Shaping a minibinder to the loops of alkylmercury lyase

How does a small helical protein grip a surface made almost entirely of loops? That is the problem posed by this site on alkylmercury lyase from Actinomycetes. Its loops mix greasy side chains with arginines and with glycines, which offer little besides backbone. A binder has to cover the nonpolar patches without leaving polar groups stranded.

The target sequence: MRAQLLYFDGCPNWHVADARLREALRMVGSDAKVERVLITTQEQAEHWAFHGSPSLLLDGQDPFAQPGAPVGLSCRLYRTANGVAGSPTMEELVAAIQSASSPQLAENGPQPTRAIRRSRRRSAPLSPL

The starting binder, 63 residues long: EETIEEFFRRFAKAFGVPDPREFFENMLAQAGSEEELERVLAGSEEMRRYFRQYLAYRRREAA

A model of the two together, with the target as the first chain:
């Protein structure tokens, strides 16, 4: 599994998300390392489909993506079970990691194209299975 | 006295944000209120200070 934290330096909530993501990976027994990707320009934000800092990608997909979310150099808040916050909760991160590690019939249809569309991704490429 | 336009230029230079008003208004909309915004920015004194400045300008424009 590949875990990436996309961040914009002006929005420091990414520090909390970074710490929580590392702990959540440890709790599920994953050896994945968190790659931090600094976004500094609008062009980079568009390339990464960046919905604001912090964003998380698990195997190239944002598990918290919302339809119609704008792409840009911005700060991002999350609607959590505990209210509006600058990061998902630990439980939400653990659940997202477990979901991304568990293939589901409807979730991961064979979508070889990884366009800039929402969550349709290259997650079905040449699996060695 | 700094105008809101001078403030936006200063903020845009500091952070590379092309539309500071949209940046601030988007964050305020996500938070739902000024009080919630202050709370979620508690970990960033710098950004909290910028938002307080923006909110002061915003109130003057609305008055």
């Amino acid at each position: 599994m590949r875990a990436q934290l996309l961040y914009f330096d002006g929005c420091p909530n990414w520090h909390v998300a970074d710490a929580r993501l590392r702990e959540a990976l440890r709790m599920v027994g994953s050896d994945a390392k968190v790659e931090r990707v600094l976004i500094t320009t609008q062009e980079q934000a568009e390339h990464w489909a960046f919905h604001g800092s912090p964003s998380l990608l698990l195997d190239g997909q944002d598990p918290f993506a919302q339809p119609g979310a704008p792409v840009g150099l911005s700060c991002r808040l999350y609607r959590t079970a505990n209210g509006v916050a600058g990061s998902p909760t630990m439980e939400e991160l653990v659940a997202a990691i477990q979901s991304a590690s568990s293939p589901q019939l409807a979730e991961n249809g064979p979508q070889p194209t990884r366009a800039i569309r929402r969550s349709r991704r290259r997650s079905a490429p040449l699996s060695p299975l | 006295e700094e105008t809101i336009e001078e403030f936006f230029r200063r903020f845009a230079k500091a952070f590379g944000v092309p539309d500071p008003r949209e940046f601030f208004e988007n964050m305020l909309a996500q938070a739902g209120s000024e009080e919630e915004l202050e709370r979620v920015l508690a970990g960033s004194e710098e950004m909290r200070r910028y938002f307080r400045q923006y909110l002061a300008y915003r109130r003057r424009e609305a008055a």

All structures here are computed, and every verdict on binding comes from a prediction about the interface, not from an experiment. Each round mutates the best design so far, called the parent, and is compared with it.

Round 1. The first variant carries E1S and F15Y, and the predicted verdict is an improved binder. Position 1 has no lasting contact with the target as either glutamate or serine. In helix 1, the new tyrosine rests on the target's F8 and G10, just as the phenylalanine did. A flat ring suits a spot where glycine leaves the backbone exposed, but the unchanged contacts do not explain the gain, and neither mutation can claim it alone. Both are carried forward.

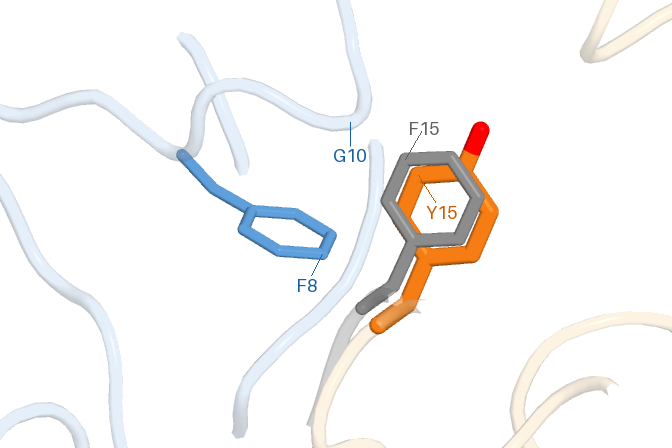
F15Y beside target F8 and G10, with the old side chain in gray, the new one in orange and target residues in blue. These views use one predicted model apiece and draw its polar contacts as dashes; the description keeps to bonds found in a majority of the models.

Round 2. Against the parent, Y15G with E36R is predicted to make a far poorer binder. No reliable pose emerges, so only the old contacts can guide us. Glycine removes the ring that covered target F8 and G10, and it tends to loosen a helix. E36R reverses a charge in helix 3, at a position that just grazed target V84. Either could be responsible, and the parent stays.

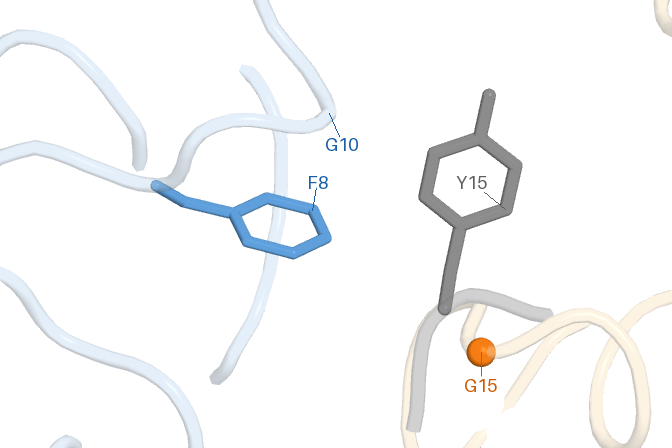
Y15G near target F8 and G10, with the variant laid onto the parent's pose.

Round 3. With P18V, M27I and Q30E, binding is expected to be much weaker, and the model cannot place the binder with confidence. In the parent, the loop residue P18 touches target Q42, while M27 in helix 2 lies against target C75 and L77. Nearby, Q30 hydrogen-bonds to the backbone of those same residues. Glutamate keeps glutamine's shape but cannot donate a hydrogen bond when charged, which is one plausible cause among three. None of the mutations is kept.

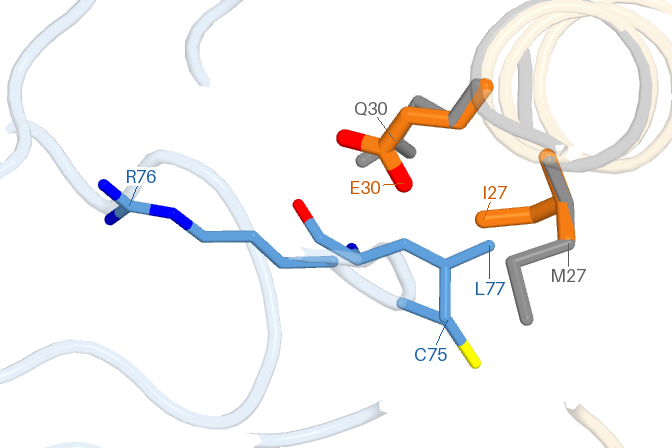
Q30E and M27I near target C75, R76 and L77, with the variant laid onto the parent's pose.

Round 4. F23L, compared with the parent, comes out far worse in the prediction, with no dependable binding pose. F23 reaches from helix 2 to the target's F8, C11, S74 and C75, bridging loops that are distant in sequence. Leucine is hydrophobic too, but smaller and not flat. Because this mutation comes alone, it suggests that greasiness is not enough and that the spot needs the ring's size or shape. F23 stays.

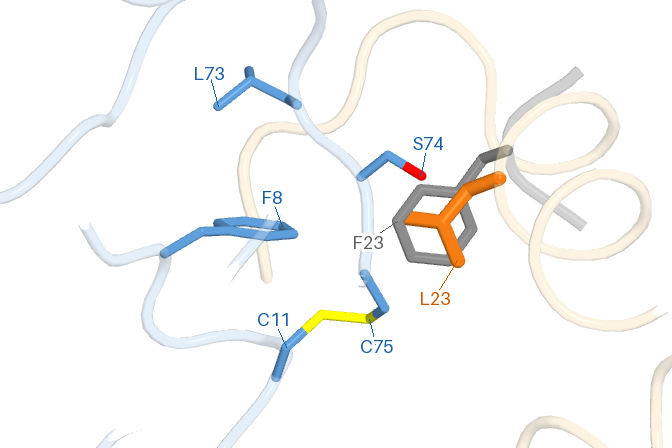
F23L among target F8, C11, L73, S74 and C75.

Round 5. The binder is next modified by Y15D, and its predicted affinity falls. Aspartate makes no stable contact where tyrosine covered target F8 and G10. The pose shifts, and the binder's M27 loses target L77 while its M47 loses target G10. A short, charged side chain seems a poor cover for this nonpolar patch, and the effect spreads across the interface. The parent keeps its tyrosine.

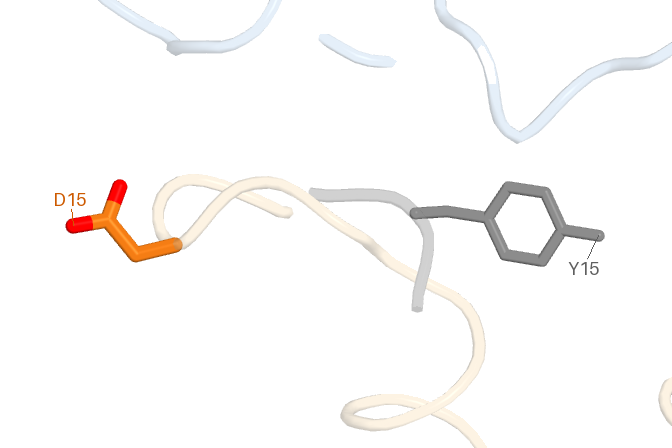
Y15D, with the parent laid onto the new pose and no target residue close enough to draw.

Round 6. For the Q30V and M47H variant, the computed verdict is a badly impaired binder, with no trustworthy pose. Valine cannot make the side-chain hydrogen bonds that Q30 offered the backbone of target C75 and L77, and it has less reach toward target R76. Histidine puts a polar ring in helix 4, where methionine touched target G10. The two effects cannot be separated, and both mutations are dropped.

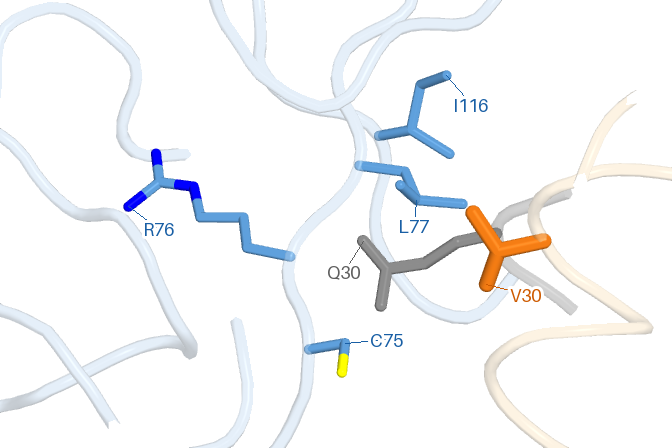
Q30V beside target C75, R76 and L77.

Round 7. Relative to the parent, Y15H with V40E is predicted to bind far less well, and the model settles on no clear pose. V40 in helix 3 sat against target L77 and V84, so glutamate would bring a charge into a greasy contact, where shedding water is costly. Histidine leaves a smaller, more polar ring over target F8 and G10. Both changes may hurt, and neither is kept.

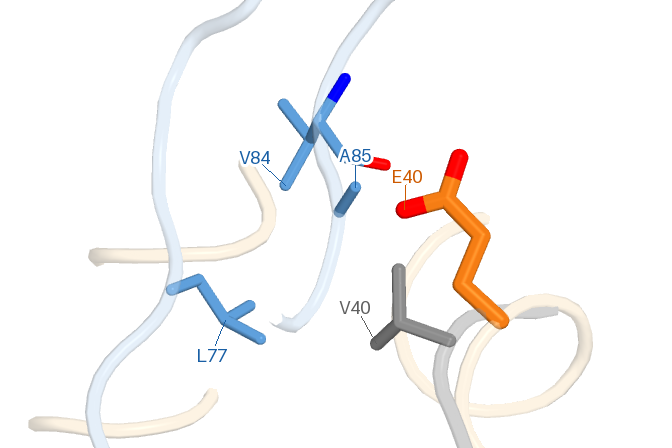
V40E near target L77, V84 and A85, with the variant laid onto the parent's pose.

Round 8. There is reason to expect that A29R makes binding stronger. Yet this helix 2 position has no persistent contact with the target before or after, so the contacts do not explain the result. An effect on the binder's own helix or surface charge is possible. R29 joins the parent.

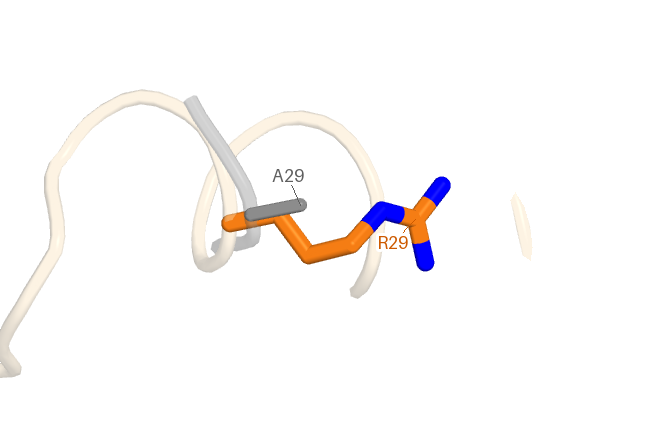
A29R, with no target residue close enough to draw.

Round 9. Q30M, A31I and S44A together compute as far worse than the parent, and no convincing pose remains. Methionine has glutamine's reach but lacks the amide that bonded to the target backbone. In the binder's loops, isoleucine adds bulk where A31 only brushed target L77 and V84, and alanine removes the hydroxyl from S44, which lay against target P12. Suspicion again falls on position 30, without proof. The parent is unchanged.

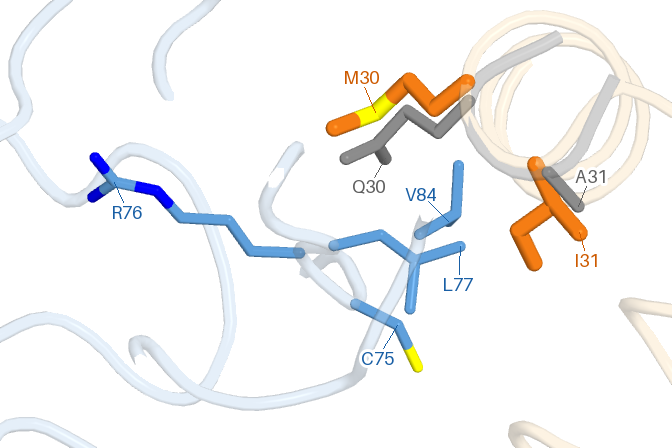
Q30M and A31I near target C75, R76, L77 and V84, with the variant laid onto the parent's pose.

Round 10. When P18V, Q30A and E36D go in, predicted affinity drops sharply. This time there is a pose to inspect. V18 still touches target Q42, D36 loses the glutamate's faint contact with target V84, and the binder's F23 loses target C11. A30 touches target L77 and makes a backbone hydrogen bond with target R79, but glutamine's bonds to the backbone of target C75 and L77 are gone. Their loss is a likely contributor, though it is not isolated. All three mutations are discarded.

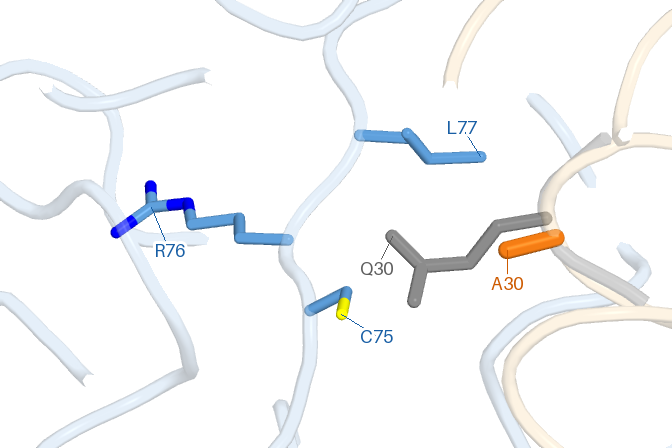
Q30A beside target C75, R76 and L77.

Round 11. The next variant pairs Y15W with R39Y and is modelled as an impaired binder. Tryptophan covers target F8 and G10 and extends to D9, but the binder's V17 loses target F8 and its F23 loses target C11. In helix 3, tyrosine gives up the hydrogen bond that R39 made to the backbone of target V84 and finds no replacement. The larger ring may crowd its neighbors, or the missing bond may matter more. Neither mutation is carried forward.

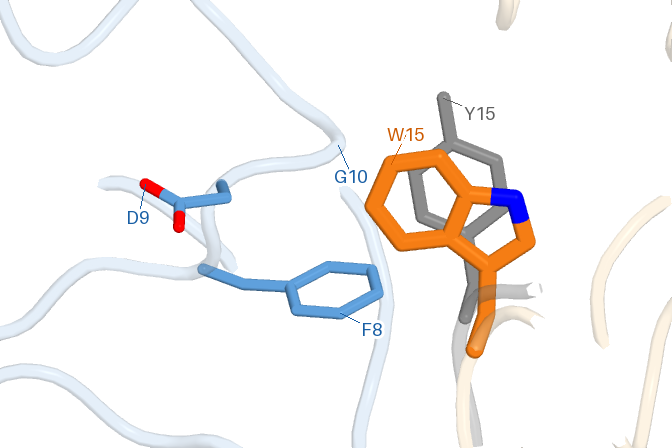
Y15W beside target F8, D9 and G10.

Round 12. Against the parent, E6G, G32R and L41I are predicted to give a better binder. Position 6 stays clear of the target, while positions 32 and 41 come into contact: R32 lies against target R79 despite their like charges, and I41 meets target C75. The binder's E36 gains a salt bridge to that same arginine, which may offset the repulsion, and Q30 gains a backbone hydrogen bond with it. Meanwhile F23 loses target C11 and C75, and M27 trades target L77 for S74. No single mutation can take the credit, and all three are kept.

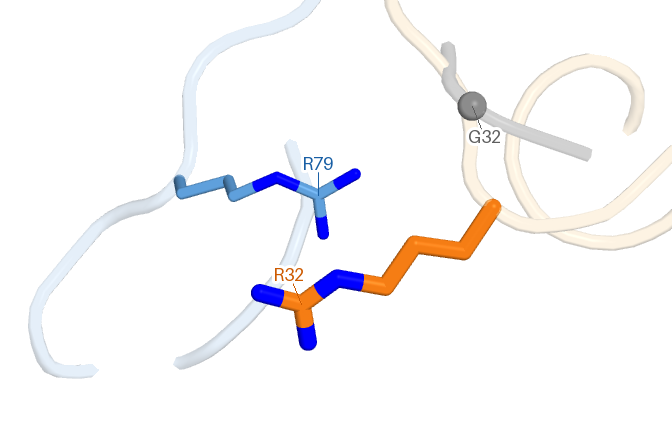
G32R beside target R79, with the parent laid onto the new pose.

Round 13. L37V is expected to strengthen binding. Leucine and valine alike only skim target L77 from helix 3, so the visible changes lie elsewhere. The binder's F23 regains target C75 and forms a backbone hydrogen bond with target S74, and N26 comes to rest on that serine as M27 stops leaning on it. The smaller side chain may let helix 2 settle more snugly against the target loop. V37 enters the parent.

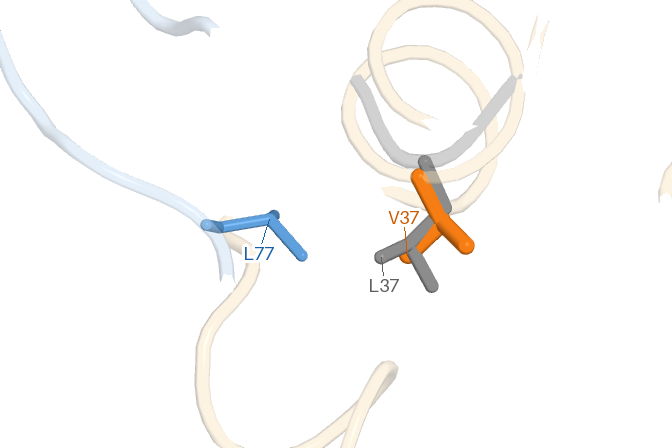
L37V beside target L77.

Round 14. Y15F, a return to the starting residue, computes as about equal to the parent. Phenylalanine keeps target G10 but loses F8, while the binder's F23 regains target C11 and its V40 loses target V84. In this background the tyrosine hydroxyl appears dispensable, a caution against crediting it for the gain in round 1. Y15 is retained.

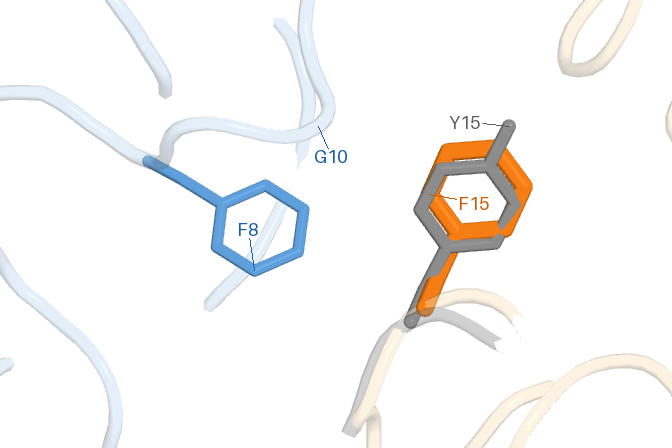
Y15F near target F8 and G10, with the parent laid onto the new pose.

Round 15. With S44D, predicted affinity holds roughly steady. Aspartate sits against target P12 as serine did, so this loop position seems to have room for a small charged group. The binder's P18 and F23 pick up target L73 and C11 respectively, while Y15 loses target F8, V40 loses target V84 and I41 loses target C75. The reshuffle brings no clear advantage, and S44 stays.

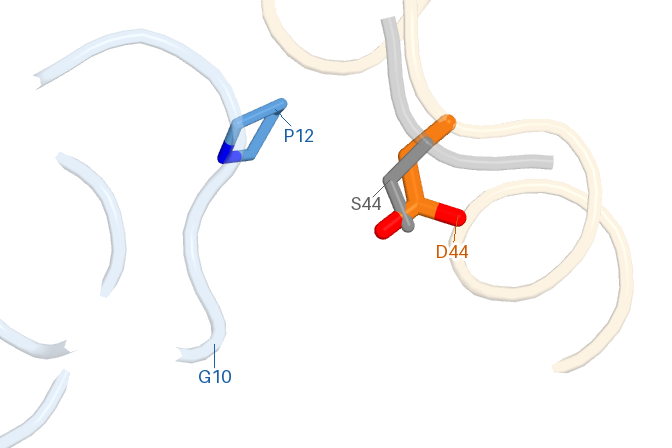
S44D beside target G10 and P12.

Round 16. The variant with P18I, E36R and I41A is predicted to be a severely impaired binder, and its pose is unresolved. E36R replaces the salt-bridge partner of target R79 with another positive charge, in a spot that already holds the binder's R32. I41A trims the side chain that reached target C75, and P18I removes a rigid proline that lightly touched target L73. Repulsion is an appealing explanation, but the other mutations may share the blame. The parent stands.

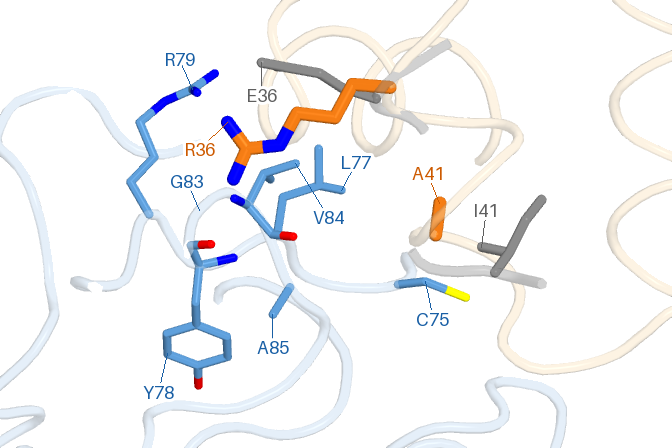
E36R and I41A near target C75, L77, R79 and V84, with the variant laid onto the parent's pose.

Round 17. Compared with the parent, I4L is predicted to leave binding essentially unchanged. Neither residue makes regular contact with the target, and swapping similar hydrophobic side chains in helix 1 probably disturbs little. The mutation is not adopted.

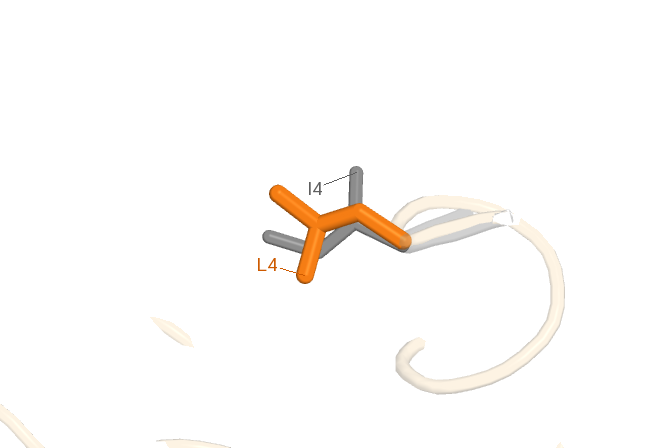
I4L, with no target residue close enough to draw.

The best design overall is the one from round 13, carrying E1S, E6G, F15Y, A29R, G32R, L37V and L41I. It is predicted to bind far better than the starting design, and its interface is modelled with confidence.

The final sequence: SETIEGFFRRFAKAYGVPDPREFFENMLRQARSEEEVERVIAGSEEMRRYFRQYLAYRRREAA

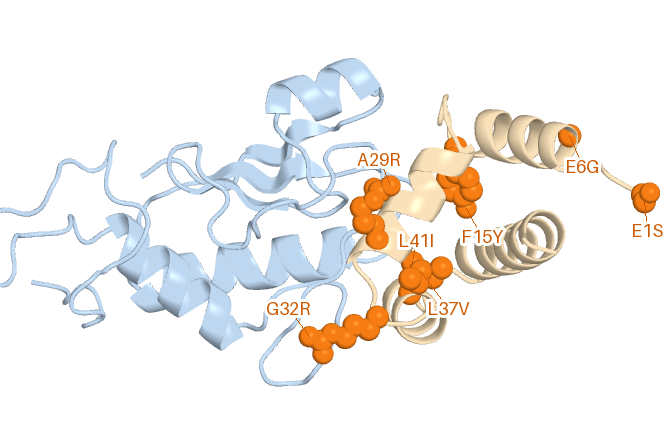
The final complex, with the target in pale blue, the binder in pale orange and side chains that differ from the start as orange spheres.

What does this target want? The predictions favor aromatic rings at binder positions 15 and 23. At 15, tyrosine or phenylalanine suits the patch formed by target F8 and G10, while aspartate does worse. At 23, phenylalanine spans target F8 and L73 to C75, and even leucine is a poor substitute. They also favor glutamine at 30, bonding to the backbone of target C75 and L77. Every variant that replaces it fares far worse, although each carries other mutations too.

Around these anchors, the favored design places hydrophobic M27 and I41 on target C75, V40 on target L77, V84 and A85, and the smaller valine at 37. An acid at 36 pairs with target R79, and position 44 accepts serine or aspartate. The predictions argue against shrinking the aromatic anchors or removing the amide at 30, and, on evidence from combined mutations only, against tryptophan at 15, an acid at 40 or arginine at 36.